# Minibinder variants against a bacterial antibiotic biosynthesis monooxygenase

Target sequence: MSHAGFARLPEPPYFAVVFSSQRTPGDRGYDEMSSRMAELAMTQPGYLGAESARDQQGFGITVSYWDSLDAIKQWKRHSEHRIAQEFGIAEWYQHYELRIAEVKYAYGKRQG

Starting binder: NRALREADARAEREFERVIQLLKRLLAARPGSPEFARLVRQTSRALRELQEANARNRRAGTPLGQNPSFTNAIRLLAVFFRRYIERARQ

Structure prediction before any mutation:
């Protein structure tokens, strides 16, 4: 199951990195690396939160939220994250798309 | 210190070299002479990088003391080992 749960975010604006992917079949260390990257991301300057889901066929979407484009840039350049991207992606994903967007407005229904 | 900066610069160059060699290995056909050559080249480059980082850690260089850099080297070694094991099956 994904890292399900709603992120608690400040008022916009902020930035979203949308990573959509189709997993390769089989366990190739994905769960360990995915957990490691999530833990590492939470410690990065400018990280605001993340929301994630993956279906049983291996298609998934992870959205991470950041307070600035510079924070996203620094995270991309992080040595450990870079290696996970360069070589983990080839190991774990048949297809992926990454998109960066600015969140200008947000609203919703919150329980509690 | 110029000597510490030069040591870190060398480790960075070796890190990039391992990345590029591994990328070429991923593109090479398993079982080919090129694949075998790239396995040997990548293995040597990775060993050299590990040794350089160990020296930099002992010397206290900024990069050698950076746990993210050491962890990145460890990940490169893991990916390299797993890939060649699978490619030989």
């Amino acid at each position: 199951m994904s890292h399900a749960g709603f992120a608690r975010l400040p008022e916009p604006p902020y930035f979203a990195v949308v990573f959509s992917s189709q997993r390769t079949p089989g366990d190739r260390g994905y769960d360990e690396m995915s957990s490691r990257m999530a833990e590492l991301a939470m410690t990065q300057p400018g990280y605001l939160g993340a929301e994630s889901a993956r279906d049983q066929q291996g298609f998934g979407i992870t959205v991470s939220y950041w307070d600035s484009l510079d924070a996203i840039k620094q995270w991309k350049r992080h040595s450990e994250h870079r290696i996970a991207q360069e070589f983990g992606i080839a190991e774990w994903y048949q297809h992926y798309e990454l998109r960066i967007a600015e969140v200008k407005y947000a609203y919703g229904k919150r329980q509690g | 210190n110029r000597a510490l900066r030069e040591a870190d610069a060398r480790a960075e160059r070796e890190f990039e070299r391992v990345i590029q060699l591994l990328k070429r290995l991923l593109a090479a056909r398993p079982g080919s002479p090129e694949f075998a050559r790239l396995v040997r080249q990548t293995s040597r480059a990775l060993r050299e990088l590990q040794e350089a980082n160990a020296r930099n850690r002992r010397a206290g260089t900024p990069l050698g003391q950076n746990p993210s850099f050491t962890n990145a080297i460890r990940l490169l070694a893991v990916f390299f080992r797993r890939y060649i094991e699978r490619a030989r099956q």

All structures and binding outcomes here are computed predictions, not measurements.

## Leu76Trp

Q: The starting binder is the first template, meaning the best design so far, and cannot be placed reliably on the target. What does Leu76Trp in its third helix do?

A: It is predicted to impair binding. Placement stays uncertain, so no contacts explain why.

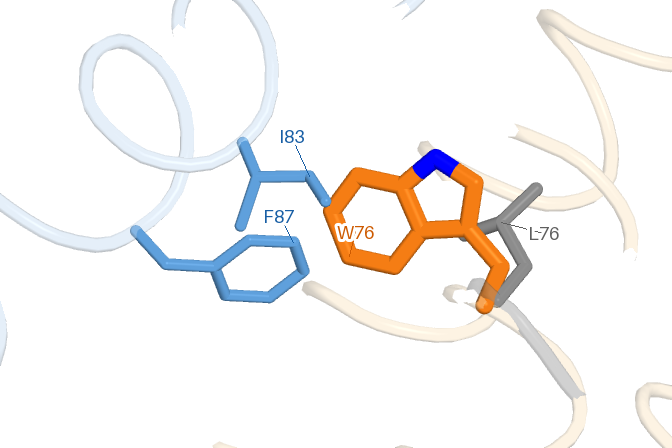
Leu76Trp near target Ile83 and Phe87, with the old side chain overlaid in gray, the new one orange and target residues blue. Only one of the repeated predictions is pictured each time, with dashes for its possible hydrogen bonds; the description keeps to bonds found in a majority of the models.

## Ser68Tyr, Ala72Phe and Arg86Ala

Q: What if helix 3 gains two rings and loses a charge through Ser68Tyr, Ala72Phe and Arg86Ala?

A: The candidate underperforms in silico. Its contacts remain unclear, and no single substitution can be blamed.

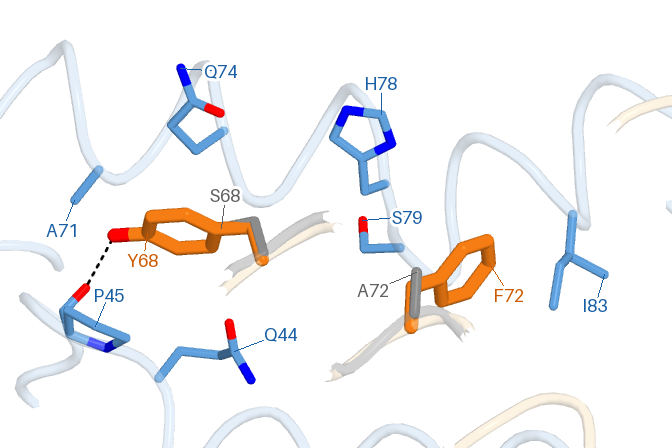
Ser68Tyr and Ala72Phe in overlay, with target residues including His78, Ser79 and Ile83.

## Lys23Phe

Q: How does Lys23Phe, exchanging a charge for a ring in helix 1, fare?

A: The calculation disfavors it, again without a dependable structure to interpret.

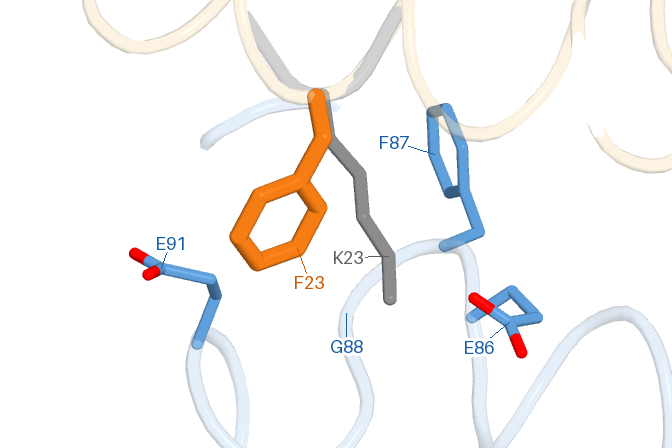
Lys23Phe in overlay, with target Glu86, Phe87, Gly88 and Glu91.

## Leu26Tyr

Q: Binder Leu26, also in helix 1, has no established partner. What follows from Leu26Tyr?

A: It is predicted to improve binding and joins the template. The binder now has a defined position, with its tyrosine against target Phe87. Pairing the rings may help anchor it.

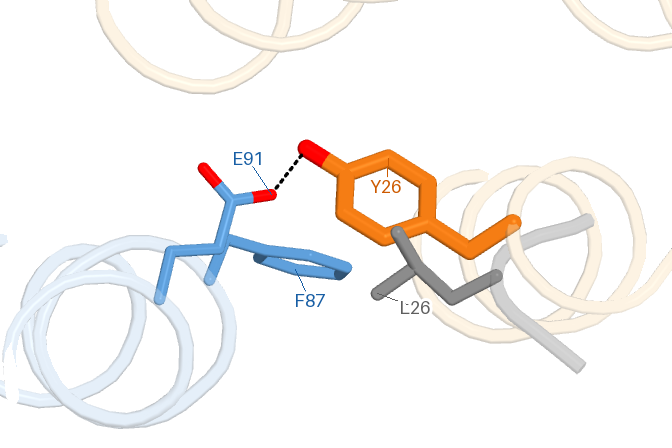
Leu26Tyr with target Phe87 and Glu91.

## Ile19Val, Phe79Tyr and Arg86Ala

Q: Binder Ile19 (helix 1) and Phe79 (helix 3) both touch target Ile83 and Phe87, and Phe79 also meets target Gly88. Binder Arg86 forms a salt bridge with target Glu91. What do Ile19Val, Phe79Tyr and Arg86Ala do together?

A: They are predicted to be strongly deleterious, leaving no reliable placement. Reduced packing, a buried hydroxyl or the lost bridge could each contribute.

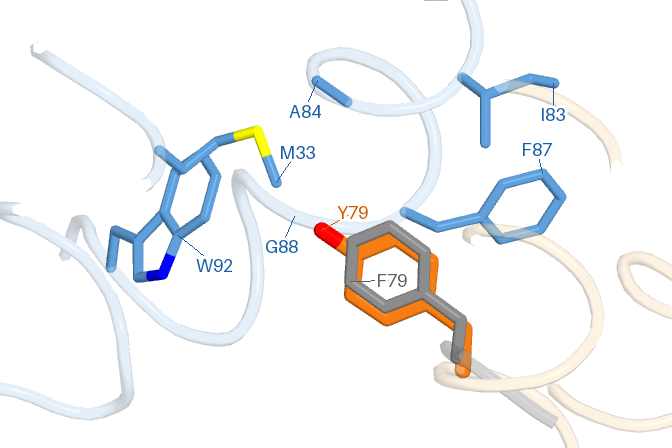
Phe79Tyr with target residues including Met33, Ile83, Phe87 and Trp92.

## Glu16Tyr

Q: Glu16 in binder helix 1 pairs with the opposite charge of target Arg82. How does Glu16Tyr compare?

A: By the model, it is far less likely to bind. The complex becomes uncertain, probably because tyrosine cannot supply the salt bridge.

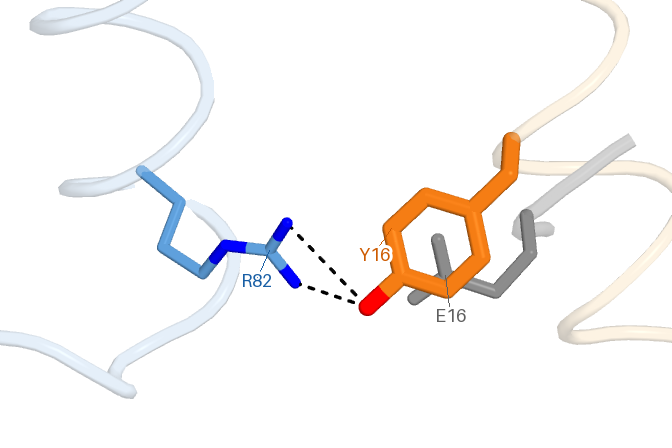
Glu16Tyr with target Arg82.

## Phe15Ala

Q: Phe15 in binder helix 1 rests against target Ile83. What is the effect of Phe15Ala?

A: It is predicted to impair binding. Alanine keeps no consistent contact, presumably being too short to cover the isoleucine.

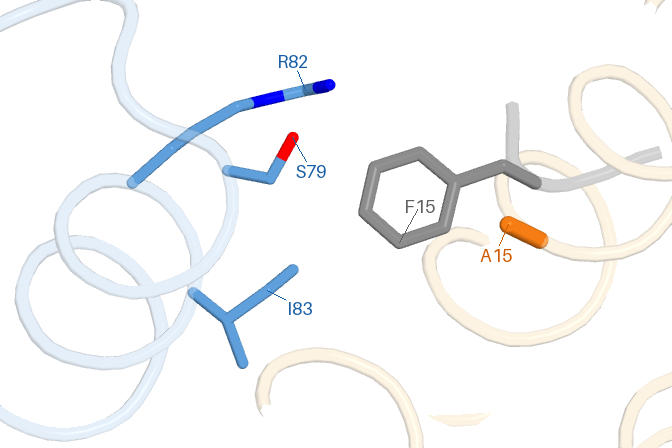
Phe15Ala with target Ser79, Arg82 and Ile83.

## Asn71Leu

Q: Asn71 in binder helix 3 lies against target Glu80 and hydrogen bonds to it. What about Asn71Leu, which roughly preserves size?

A: The calculation strongly disfavors it, and the binding mode is unresolved. Leucine's side chain cannot donate a hydrogen bond, a likely cause.

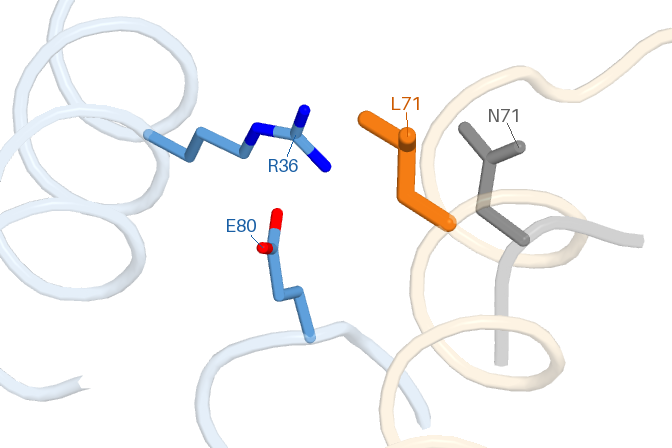
Asn71Leu with target Arg36 and Glu80.

## Asn71Phe

Q: What if Asn71Phe offers target Glu80 a ring in place of that amide?

A: This candidate underperforms badly in silico and cannot be positioned reliably. Both results suggest that the glutamate needs a polar partner.

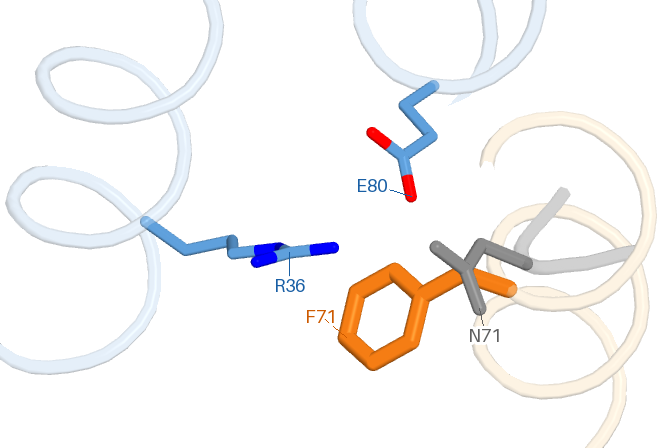
Asn71Phe with target Arg36 and Glu80.

## Lys23Leu

Q: In this template, binder Lys23 forms a salt bridge with target Glu86 and leans on target Phe87. How does Lys23Leu fare?

A: It is predicted to be deleterious. Leucine still meets Phe87, and binder Phe79 now reaches target Met33, but the lost charge pair apparently matters more.

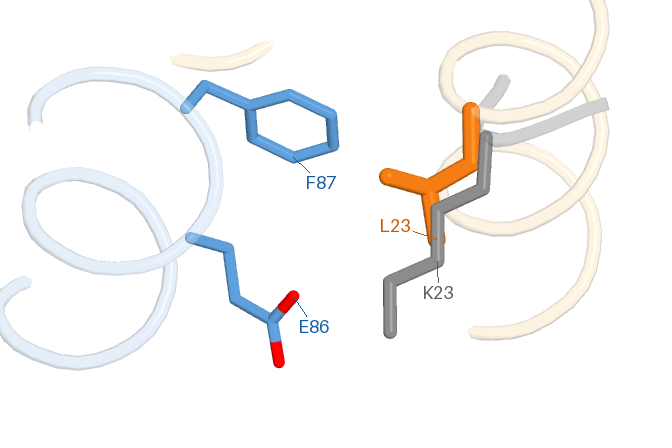
Lys23Leu with target Glu86 and Phe87.

## Leu22Phe

Q: Leu22 in binder helix 1 also touches target Phe87. What does Leu22Phe do?

A: The model finds it less likely to bind. The ring keeps that contact, but binder Ser68 no longer sits against target His78, so the added bulk may shift the binder.

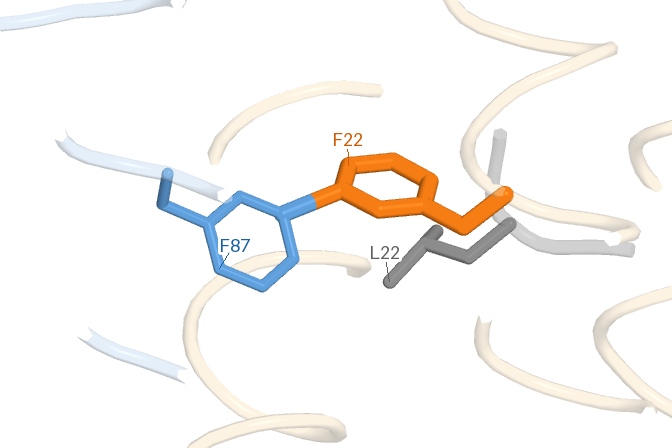
Leu22Phe with target Phe87.

## Glu16Gln, Phe79Lys and Arg86Tyr

Q: Binder Glu16 and Arg86 bridge to target Arg82 and Glu91, while binder Phe79 covers target Ile83, Phe87 and Gly88. What comes of combining Glu16Gln, Phe79Lys and Arg86Tyr?

A: The set is predicted to impair binding severely, and no trustworthy arrangement emerges. Removing both bridges and putting a charge on a nonpolar patch are plausible causes, inseparable here.

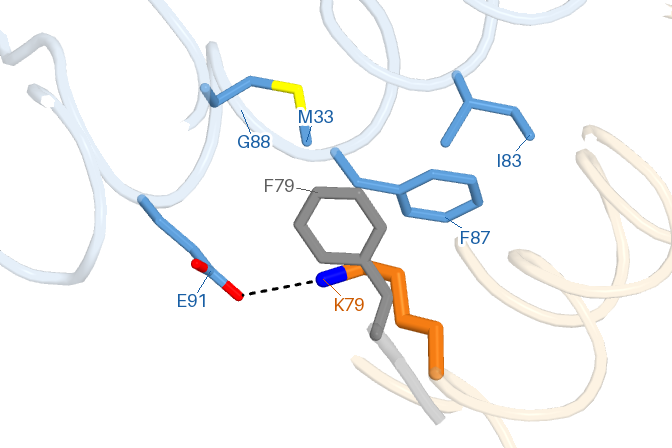
Phe79Lys with target residues including Ile83, Phe87 and Glu91.

## Phe79Leu

Q: What if Phe79Leu alone replaces the ring on that patch with another hydrophobic side chain?

A: It is heavily disfavored by the calculation, with placement becoming uncertain. Hydrophobicity seems insufficient without the ring's size or flat shape.

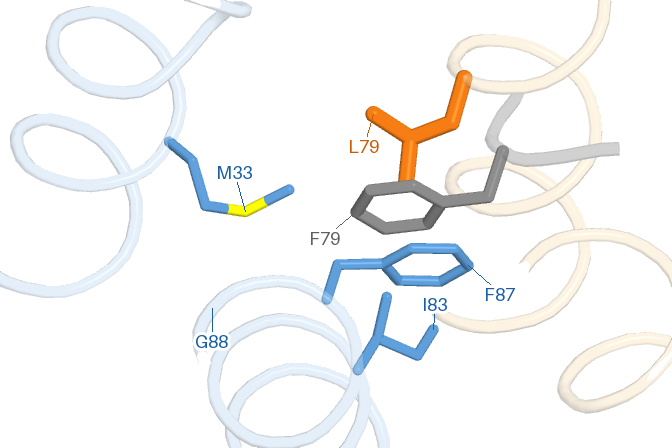
Phe79Leu with target Met33, Ile83, Phe87 and Gly88.

## Ile19Phe, Thr42Val and Ser68His

Q: In the binder, Ile19 touches target Ile83 and Phe87, Thr42 in helix 2 has no regular target partner, and Ser68 hydrogen bonds to target His78. How do Ile19Phe, Thr42Val and Ser68His fare together?

A: The candidate outperforms the template in silico and replaces it. Phe19 spans target Arg82, Ile83, Glu86 and Phe87. His68 lies against target His78 and Glu80, hydrogen bonding to Glu80 and making a backbone hydrogen bond with target Ser79. Val42 makes no lasting contact.

Elsewhere in the binder, Phe79 gains target Met33, Leu76 leaves target Phe87, and Lys23 trades its salt bridge with target Glu86 for simple packing. The broader contacts at 19 and 68 may explain the gain, though no substitution is isolated.

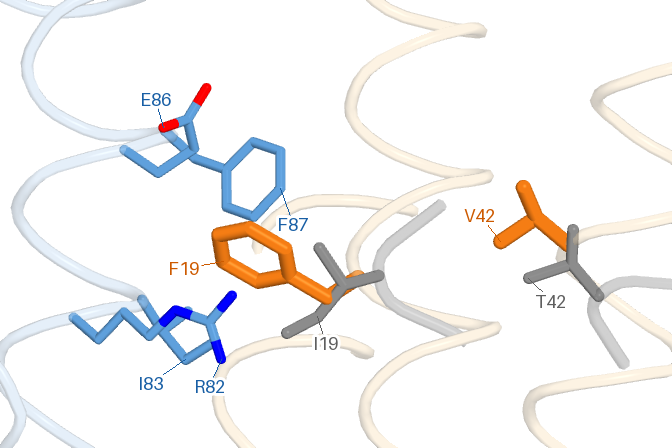
Ile19Phe and Thr42Val, with target Arg82, Ile83, Glu86 and Phe87.

## Leu22Phe alongside Phe19

Q: Binder Leu22 still touches target Phe87. What does Leu22Phe do in the new template?

A: Here it is predicted to be strongly deleterious, with no settled binding mode. As before, there may be too little room for a ring.

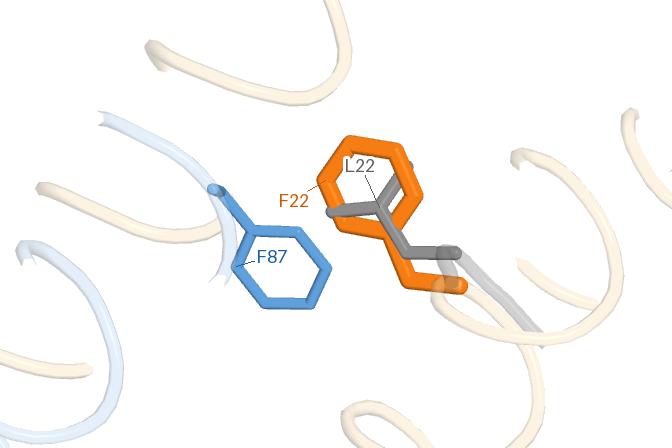
Leu22Phe with target Phe87.

## Phe19Asp

Q: Binder Phe19 lies across target Arg82, Ile83, Glu86 and Phe87. What follows from Phe19Asp?

A: Binding becomes far less likely, by the model, and the complex is poorly defined. Aspartate probably sacrifices nonpolar coverage and may repel Glu86.

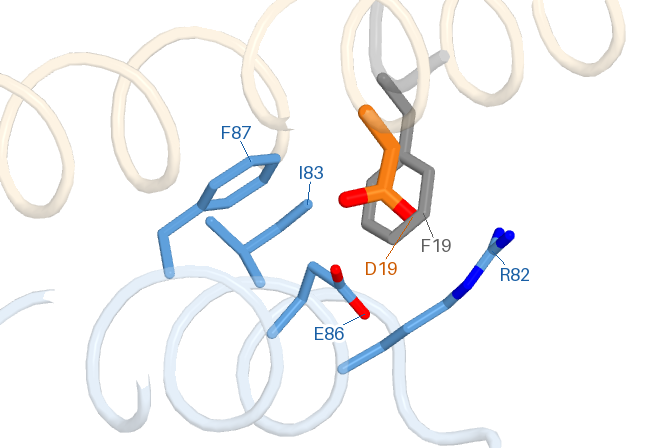
Phe19Asp overlaid on the template's pose, with target Arg82, Ile83, Glu86 and Phe87.

## Phe15Asp

Q: How does Phe15Asp, replacing a binder ring that contacts target Ile83, compare?

A: It underperforms by a wide margin in silico and lacks a reliable position. Like the alanine result, this suggests that Ile83 needs hydrophobic cover.

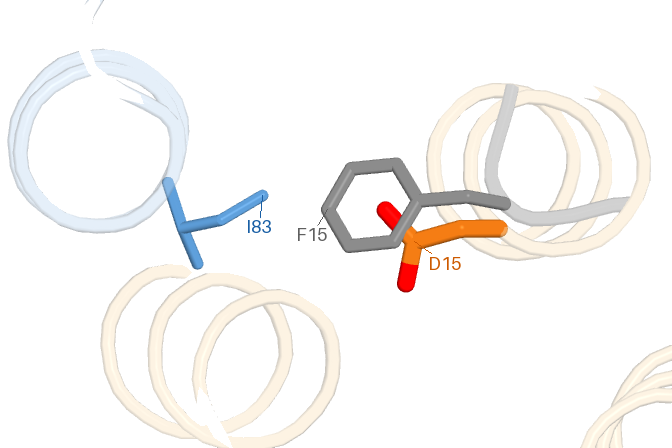
Phe15Asp overlaid on the template's pose, with target Ile83.

## Tyr83Arg

Q: Tyr83 in binder helix 3 only grazes target Glu91. What is the effect of Tyr83Arg?

A: It is predicted to be beneficial and is carried forward. Arginine also just brushes Glu91, so direct contacts do not explain the gain. Longer-range charge attraction is one possibility.

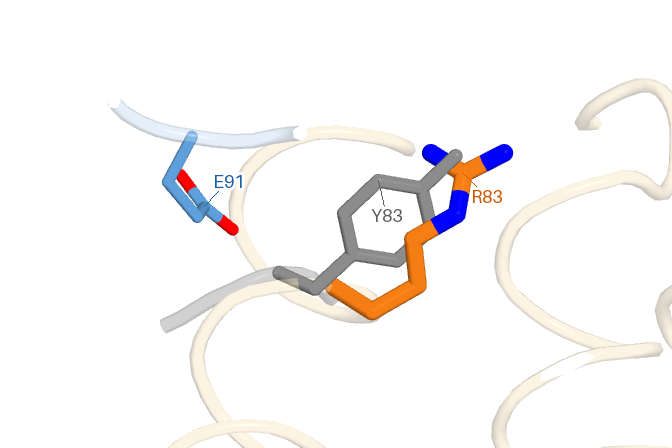
Tyr83Arg with target Glu91.

## Phe79Glu

Q: Binder Phe79 now nestles among target Met33, Ile83, Ala84, Phe87, Gly88, Glu91 and Trp92. What does Phe79Glu do?

A: The calculation strongly disfavors it. Glutamate retains only Phe87, and binder Tyr26 loses a hydrogen bond it had formed with target Glu91. A negative charge probably suits neither the largely nonpolar pocket nor its acidic edge.

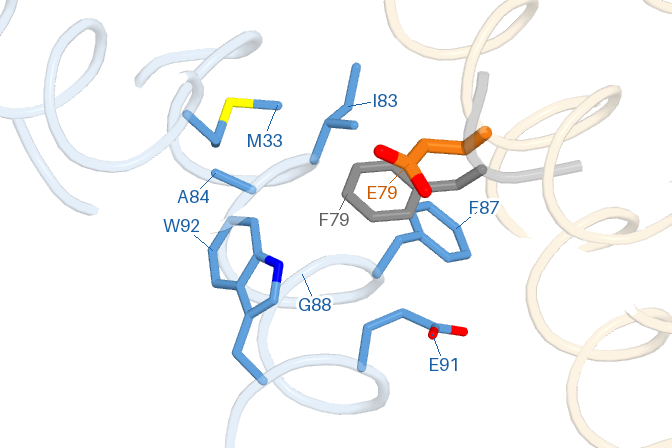
Phe79Glu with target residues including Met33, Phe87, Glu91 and Trp92.

## The best design and what the target favors

The best design carries Ile19Phe, Leu26Tyr, Thr42Val, Ser68His and Tyr83Arg. It far outperforms the start in silico, with a confidently predicted interface.

Final binder: NRALREADARAEREFERVFQLLKRLYAARPGSPEFARLVRQVSRALRELQEANARNRRAGTPLGQNPHFTNAIRLLAVFFRRRIERARQ

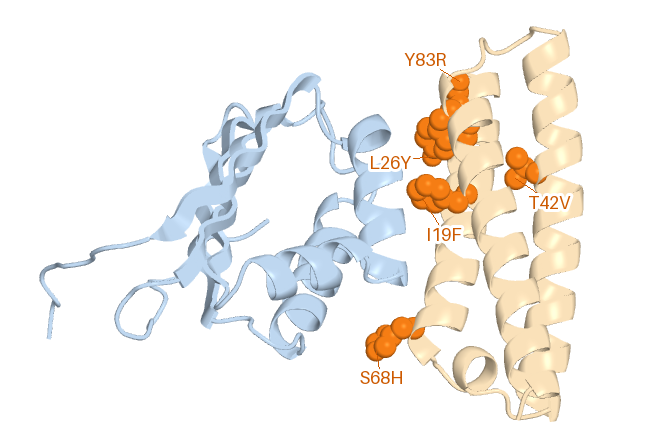
The final complex, with the target pale blue, the binder pale orange and side chains that differ from the start as orange spheres.

The predictions favor hydrophobic cover for target Ile83 and Phe87, supplied by binder helices 1 and 3. Binder position 79 prefers phenylalanine even over leucine. Phenylalanines at 15 and 19, leucine at 22 and tyrosine at 26 extend that surface, supported by binder Leu75 and Leu76.

Around this core, the model favors matched polar partners: binder Glu16 for target Arg82, and binder Asn71 and His68 for target Glu80. Lysine is preferred at binder position 23, near target Glu86, while binder Arg82, Arg83 and Arg86 put positive charge near target Glu91. Among these binder residues, His68 and Arg86 are tested only in combinations, and Leu75 and Arg82 are never varied.

The calculations argue against acidic side chains at binder positions 15, 19 and 79, smaller ones at 15 and 79, a ring at 22, nonpolar replacements at 71, and loss of charge at 16 or 23.